The target is a DUF2267 domain-containing protein from Desulfocurvibacter africanus, or possibly one domain of it.

Target sequence: MNFSQFVQRVQERSSAPSREASTTAAISVLTTLSERISRGQRLNLSAQLPNELKPPFMTDDRQEGFGVEEFVRRVQGRCGVEHDEAAALSRAVLGTLNEAIAPGEIDDVASELPKEFDSLLSGNA

The starting design is a 91-residue minibinder: RRRRRRRRRRLRRALRLAKEVEEEVRRAERRNEGSGEEERERIREIRTIVTEYRRKLYALAYFDDDDEDLDVVLSALFKRLKQLLRQVRRA

The site on the target is largely helical. It includes a basic patch formed by Arg73, Arg74 and Arg78, a nonpolar surface around Ile27, Pro55 and Pro56, and a region where Phe3 is accompanied by the charged Arg19, Glu20 and Glu52. The binder meets it with its second and third helices and the loop between them. All structures and binding effects described here are computed, and none has been measured.

## Trial 1: E45Y

On this prediction, E45Y would make binding weaker. Glu45, in the binder's second helix, forms a salt bridge with the target's Arg73, whereas tyrosine rests against the target's Gly77. A neutral ring is probably a poor substitute for a carboxylate beside a basic patch. The starting design is kept.

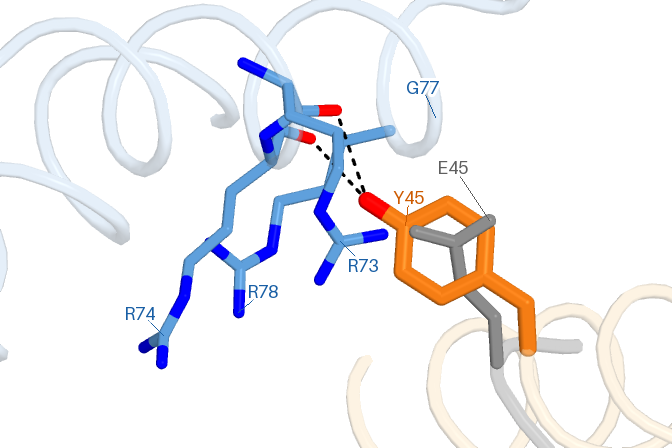
E45Y near the target's Arg73, Arg74, Gly77 and Arg78, with the old side chain gray, the new one orange and target residues blue. These views use one predicted model apiece and draw its polar contacts as dashes; some don't hold up in repeat predictions, and the text doesn't count them.

## Trial 2: A59S

With A59S, predicted binding improves greatly. Ala59, in the second helix, lies against the target's Pro55, while serine has no lasting contact. The binder's Lys56 gives up the target's Ile27 and Thr31 and instead hydrogen bonds to the backbone of target Glu52 and Lys54. This rearrangement may contribute, since the serine's own contacts do not explain the gain. A59S is carried forward.

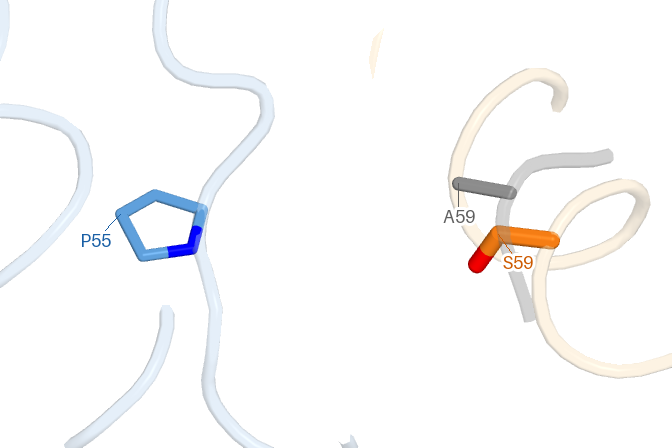
A59S beside the target's Pro55.

## Trial 3: E41R + F63Y + V72A

All told, the E41R + F63Y + V72A variant is expected to bind much more weakly. Binder position 41 has no steady partner either way, and in the loop Tyr63 adds the target's Pro55 to an existing contact with Asn51. In the third helix, Val72 sits against the target's Phe3 and Arg19, but alanine only grazes Phe3 and Thr23. Lost packing is a plausible cause, although the three effects cannot be separated. None is kept.

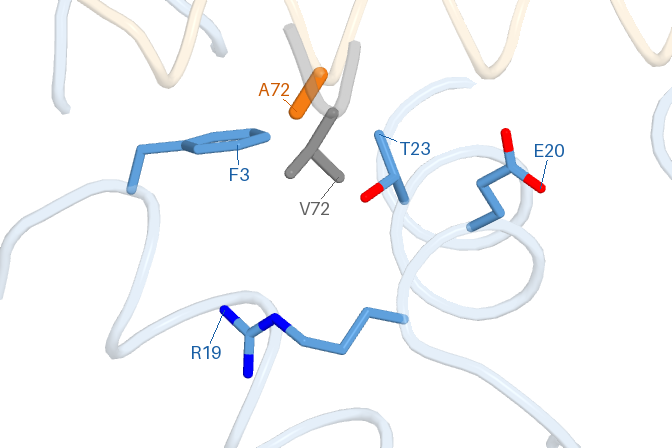
V72A among the target's Phe3, Arg19, Glu20 and Thr23.

## Trial 4: D69T + V72Y + S75K

The affinity of the D69T + V72Y + S75K variant is estimated to be far lower than that of the best design so far. Before mutation, these third-helix residues touch the target's Phe3, Ser4, Arg19, Glu20 and Glu52. The variant cannot be placed reliably on the target, so its contacts are unknown. Crowding by tyrosine is one possibility, and loss of binder Asp69's hydrogen bond to Ser4 is another. All three mutations are discarded.

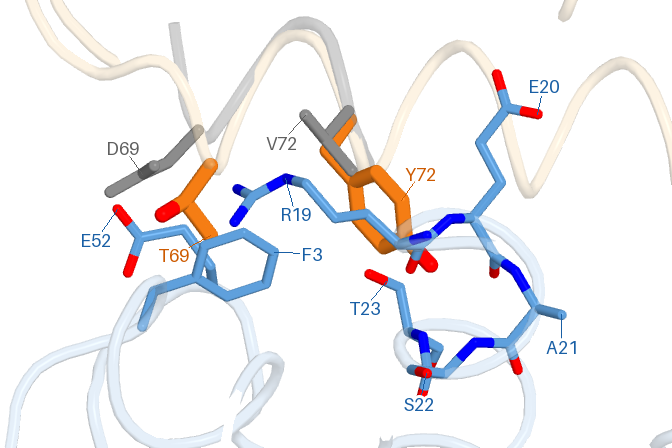
D69T and V72Y, laid onto the earlier design's pose, near the target's Phe3, Arg19, Thr23 and Glu52.

## Trial 5: E45L

Following E45L, the modelled complex is much less stable. Leucine breaks the salt bridge to the target's Arg73 and merely brushes Arg73, Arg74 and Gly77, while the binder's Lys56 loses its hydrogen bonds to the target backbone. As with tyrosine, a hydrophobic side chain seems unable to replace the charge pair. Glu45 stays.

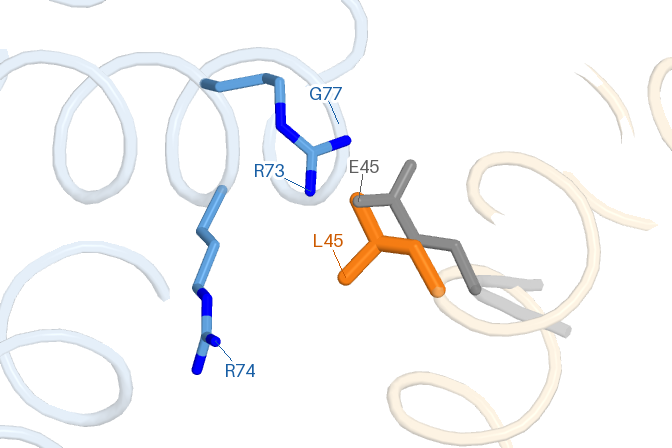
E45L facing the target's Arg73, Arg74 and Gly77.

## Trial 6: E52Q + K56R + L70M

By the model's reckoning, the E52Q + K56R + L70M variant is a far weaker binder than the best design so far. The mutations remove the charge that pairs binder Glu52 with target Arg78, enlarge the backbone-bonding Lys56, and replace Leu70, which scarcely reaches the target. No dependable binding arrangement emerges. The first two changes are the likelier causes, but neither is isolated, and the variant is dropped.

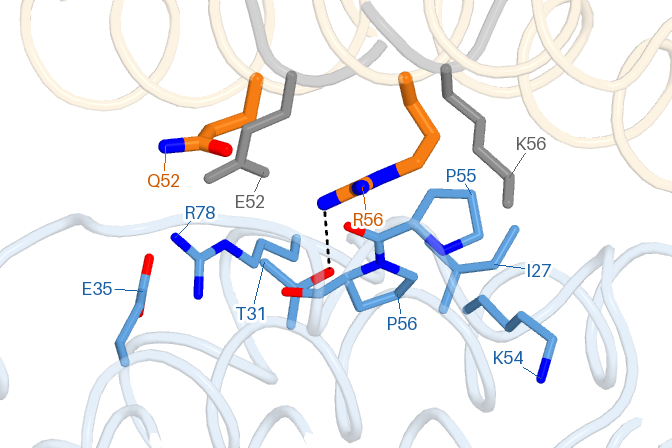
K56R and E52Q with the target's Ile27, Thr31, Glu35, Pro55, Pro56 and Arg78.

## Trial 7: K56H

On this prediction, K56H would strengthen binding. Lysine at this second-helix position hydrogen bonds to the backbone of the target's Glu52 and Lys54. Histidine keeps the first bond and also lies against target Ile27, Pro55 and Pro56, while the binder's Ser59 now reaches Pro55. A compact ring with polar nitrogens appears well suited to a nonpolar surface bordered by exposed backbone. K56H joins A59S in the best design so far.

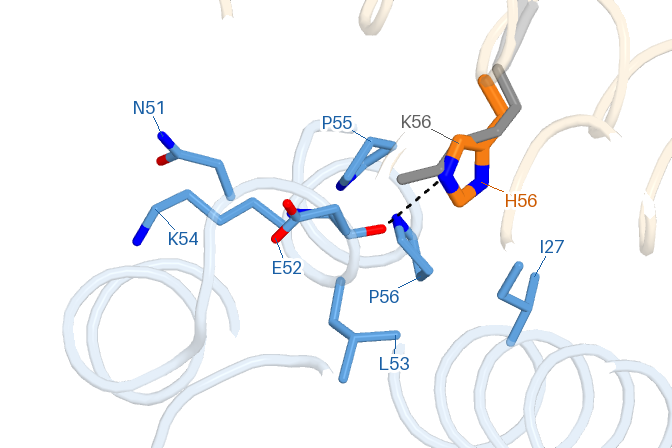
K56H among the target's Ile27, Glu52, Lys54, Pro55 and Pro56.

## Trial 8: E52D

With E52D, computed binding holds roughly steady. The shorter acid in the binder's second helix retains the salt bridge to the target's Arg78, remains near the like-charged Glu35, and adds a contact with Thr31. Either side-chain length apparently delivers the charge adequately. The mutation is not adopted in this trial.

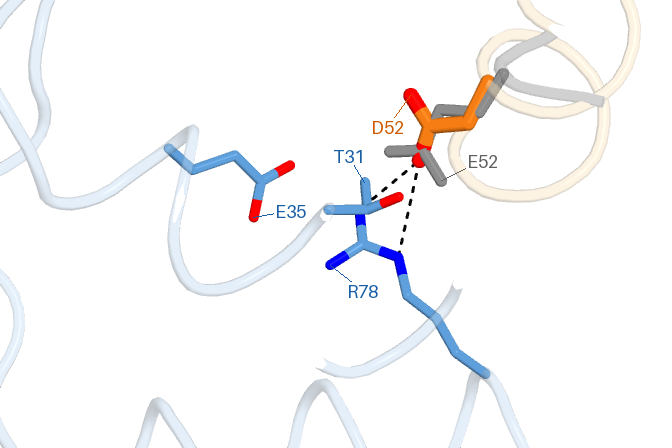
E52D with the target's Thr31, Glu35 and Arg78.

## Trial 9: D67N

All told, the D67N variant is predicted to bind about as well as the best design so far. Asp67, in the binder's loop, lies close to the target's Glu52, and asparagine turns this pairing of like charges into a hydrogen bond. The exchange looks favorable, yet brings no clear benefit, perhaps because water already screens the repulsion. Asp67 is retained.

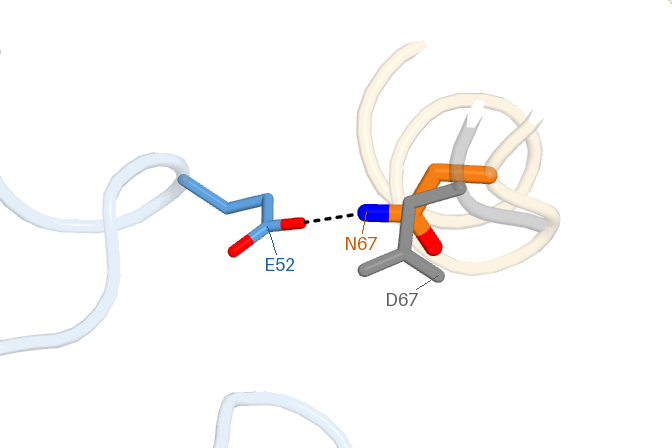
D67N beside the target's Glu52.

## Trial 10: D69V

The D69V variant's affinity is estimated to be lower than that of the best design so far. Like aspartate, valine at this third-helix position packs against the target's Phe3 and Glu52, but it cannot hydrogen bond to Ser4. Losing that polar contact seems to outweigh any relief from removing a negative charge near target Glu52. Asp69 stays.

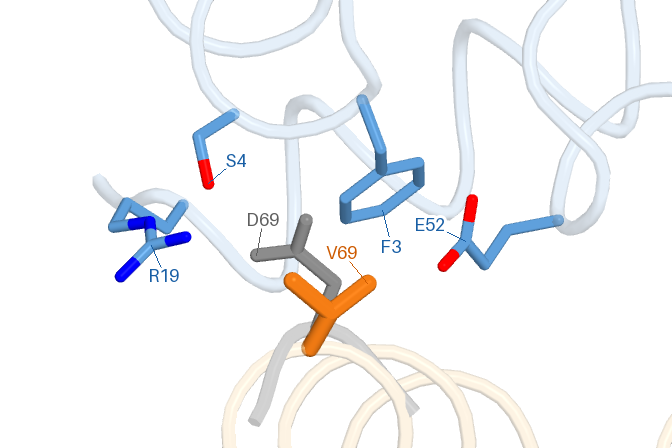
D69V near the target's Phe3, Ser4, Arg19 and Glu52.

## Trial 11: I49T + F63E + V72T

Following I49T + F63E + V72T, the complex is predicted to be far less stable. The binder's Ile49, in the second helix, leans on the target's Arg78, which threonine hardly reaches, and the salt bridge from binder Glu52 to that arginine disappears. Binder Glu63 touches the target's Asn51, and Thr72 meets Phe3 and Arg19. A looser hold on Arg78 may explain the decline, though this trial cannot single out one mutation. The variant is set aside.

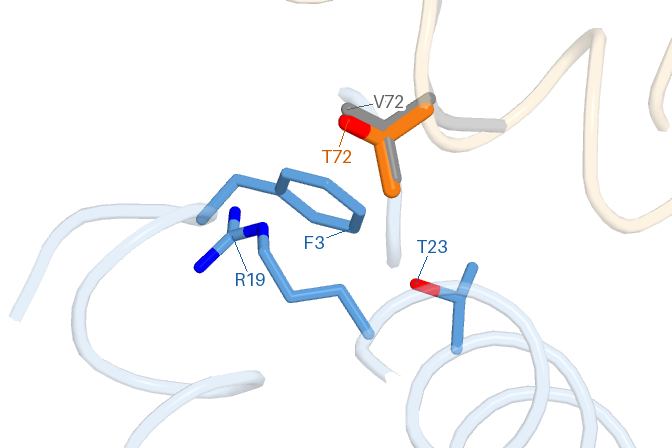
V72T with the target's Phe3, Arg19 and Thr23.

## Trial 12: E52R + A76L + K79Y

By the model's reckoning, the E52R + A76L + K79Y variant binds much more weakly than the best design so far. It reverses the charge that faced the target's Arg78, adds bulk where binder Ala76 fits against target Glu20 and Thr23, and removes binder Lys79's salt bridge with Glu20. Any of these could be damaging, and with no trustworthy placement on the target, the new contacts cannot be read. None is carried forward.

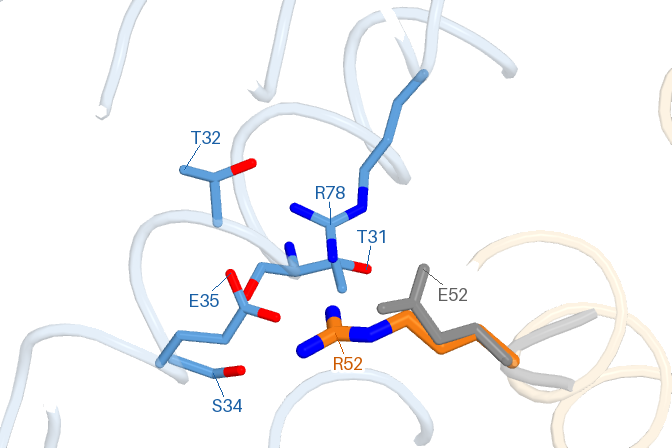
E52R, laid onto the earlier design's pose, near the target's Thr31, Glu35 and Arg78.

## Trial 13: E45R

On this prediction, E45R would weaken binding. Arginine finds a new salt bridge with the target's Glu70, but places a positive charge beside target Arg73 and Arg74. All three replacements tried here give up the bridge to Arg73 and fare worse, which suggests that this patch prefers an acid. Glu45 is kept.

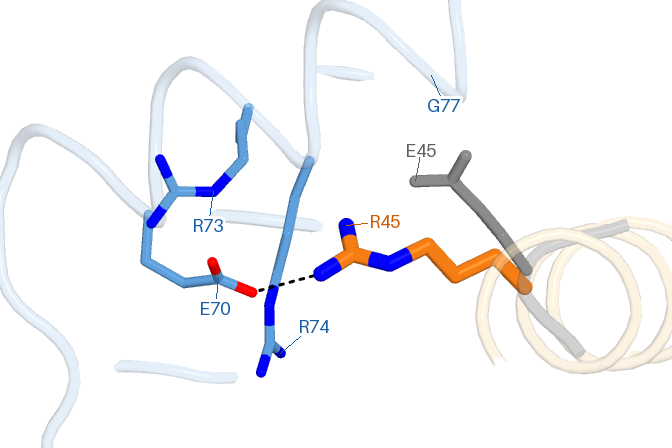
E45R among the target's Glu70, Arg73, Arg74 and Gly77.

## Trial 14: V72T

With V72T alone, modelled binding is essentially unchanged. Threonine has nearly the shape of valine and preserves the contact with the target's Phe3. This tolerance suggests that the loss in trial 11 owes more to I49T, F63E or the combination. Val72 remains.

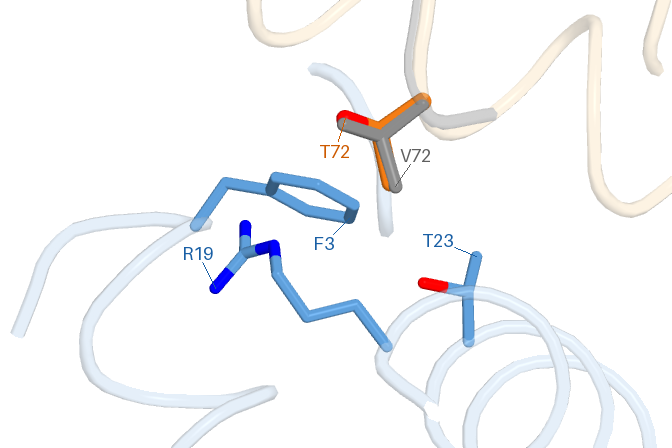
V72T beside the target's Phe3, Arg19 and Thr23.

## Trial 15: R1S

All told, the R1S variant is expected to bind much as the best design so far does. The binder's first residue has no steady contact with the target as either arginine or serine, which fits the lack of effect. The mutation is not taken up.

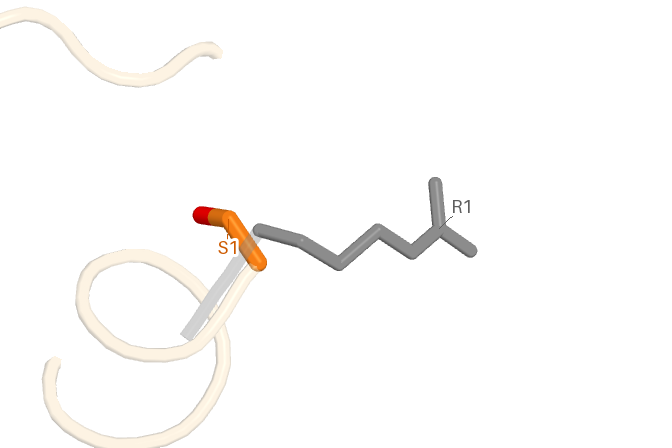
R1S, with no target residue close enough to be drawn.

## Trial 16: R80N

The R80N variant's affinity is estimated to be far below that of the best design so far. Arg80, in the binder's third helix, hydrogen bonds to the backbone of the target's Gly77 and Arg78, at the end of a helix, where exposed carbonyls suit a positive donor. Asparagine is neutral and probably too short to take over this role, and the variant's position on the target becomes uncertain. Arg80 stays.

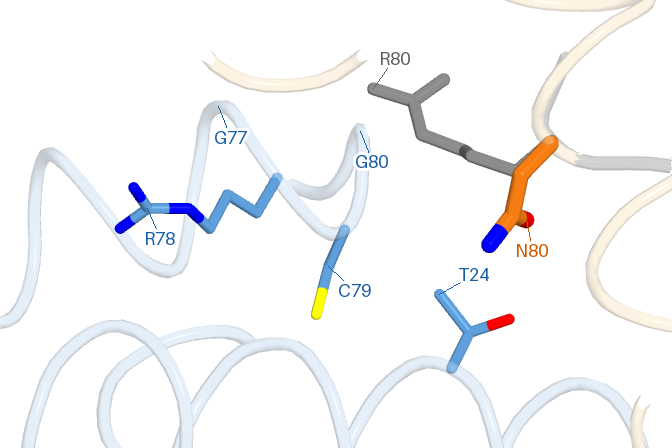
R80N, laid onto the earlier design's pose, near the target's Thr24, Gly77, Arg78 and Cys79.

## Trial 17: E52D + S59Y + Y62A

Following E52D + S59Y + Y62A, the computed complex is more stable. Binder Asp52 keeps the salt bridge to the target's Arg78, and position 62 has no lasting contact before or after. Where binder Ser59 touches only the target's Pro55, tyrosine spreads across Asn51, Pro55 and Met58. Since E52D alone made little difference, this broader packing is a likely source of the gain, though S59Y is not separated from Y62A. All three mutations are carried forward.

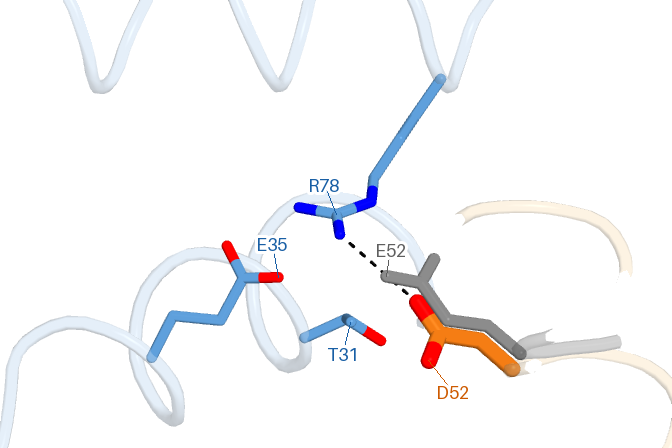
E52D with the target's Thr31, Glu35 and Arg78.

## Trial 18: L11I + L70V + D71E

By the model's reckoning, the L11I + L70V + D71E variant is about as good a binder as the best design so far. These conservative mutations, in the first and third helices, replace residues with no steady target contact. Afterwards only Val70 comes near, skimming the target's Glu52. They are not retained.

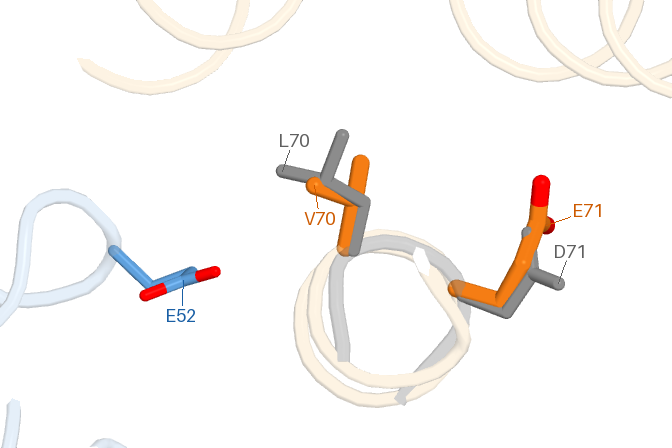
L70V and D71E near the target's Glu52.

## What the predictions favor

The best design overall comes from trial 17: RRRRRRRRRRLRRALRLAKEVEEEVRRAERRNEGSGEEERERIREIRTIVTDYRRHLYYLAAFDDDDEDLDVVLSALFKRLKQLLRQVRRA

It differs from the start by E52D + K56H + A59Y + Y62A and is predicted to bind far more strongly, with a confidently modelled interface.

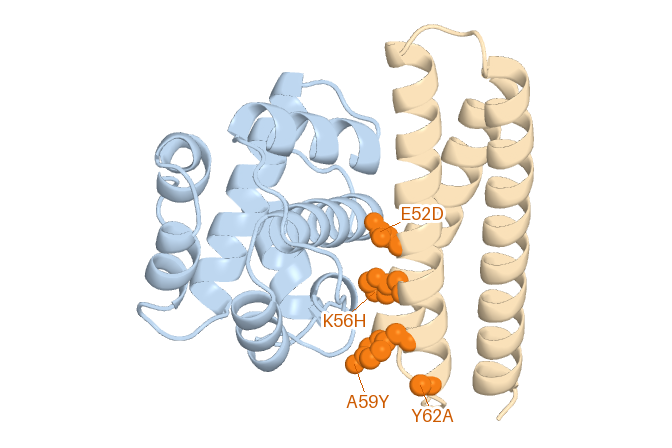
The final complex, with the target pale blue, the binder pale orange and side chains that differ from the start as orange spheres.

At the target's basic patch, the predictions favor glutamate at binder position 45 to pair with Arg73, and either acid at 52 to pair with Arg78. They also favor binder Arg80, which bonds to the backbone of target Gly77 and Arg78. Neutral hydrophobic or positive residues at 45, and asparagine at 80, are best avoided.

On the target's proline surface, histidine is favored at binder position 56, combining packing with a backbone hydrogen bond. At 59, serine outperforms alanine, and tyrosine features in the best design, although it was tested only alongside other mutations. Around the target's Phe3 and Ser4, the predictions prefer hydrogen-bonding aspartate to valine at binder position 69, and accept valine or threonine at 72.

The evidence for keeping the binder's Ile49, small Ala76 and charged Lys79 is weaker, resting on their contacts and on combined mutations. Relieving the like-charge pair at position 67, or making conservative changes away from the interface, offers little predicted gain.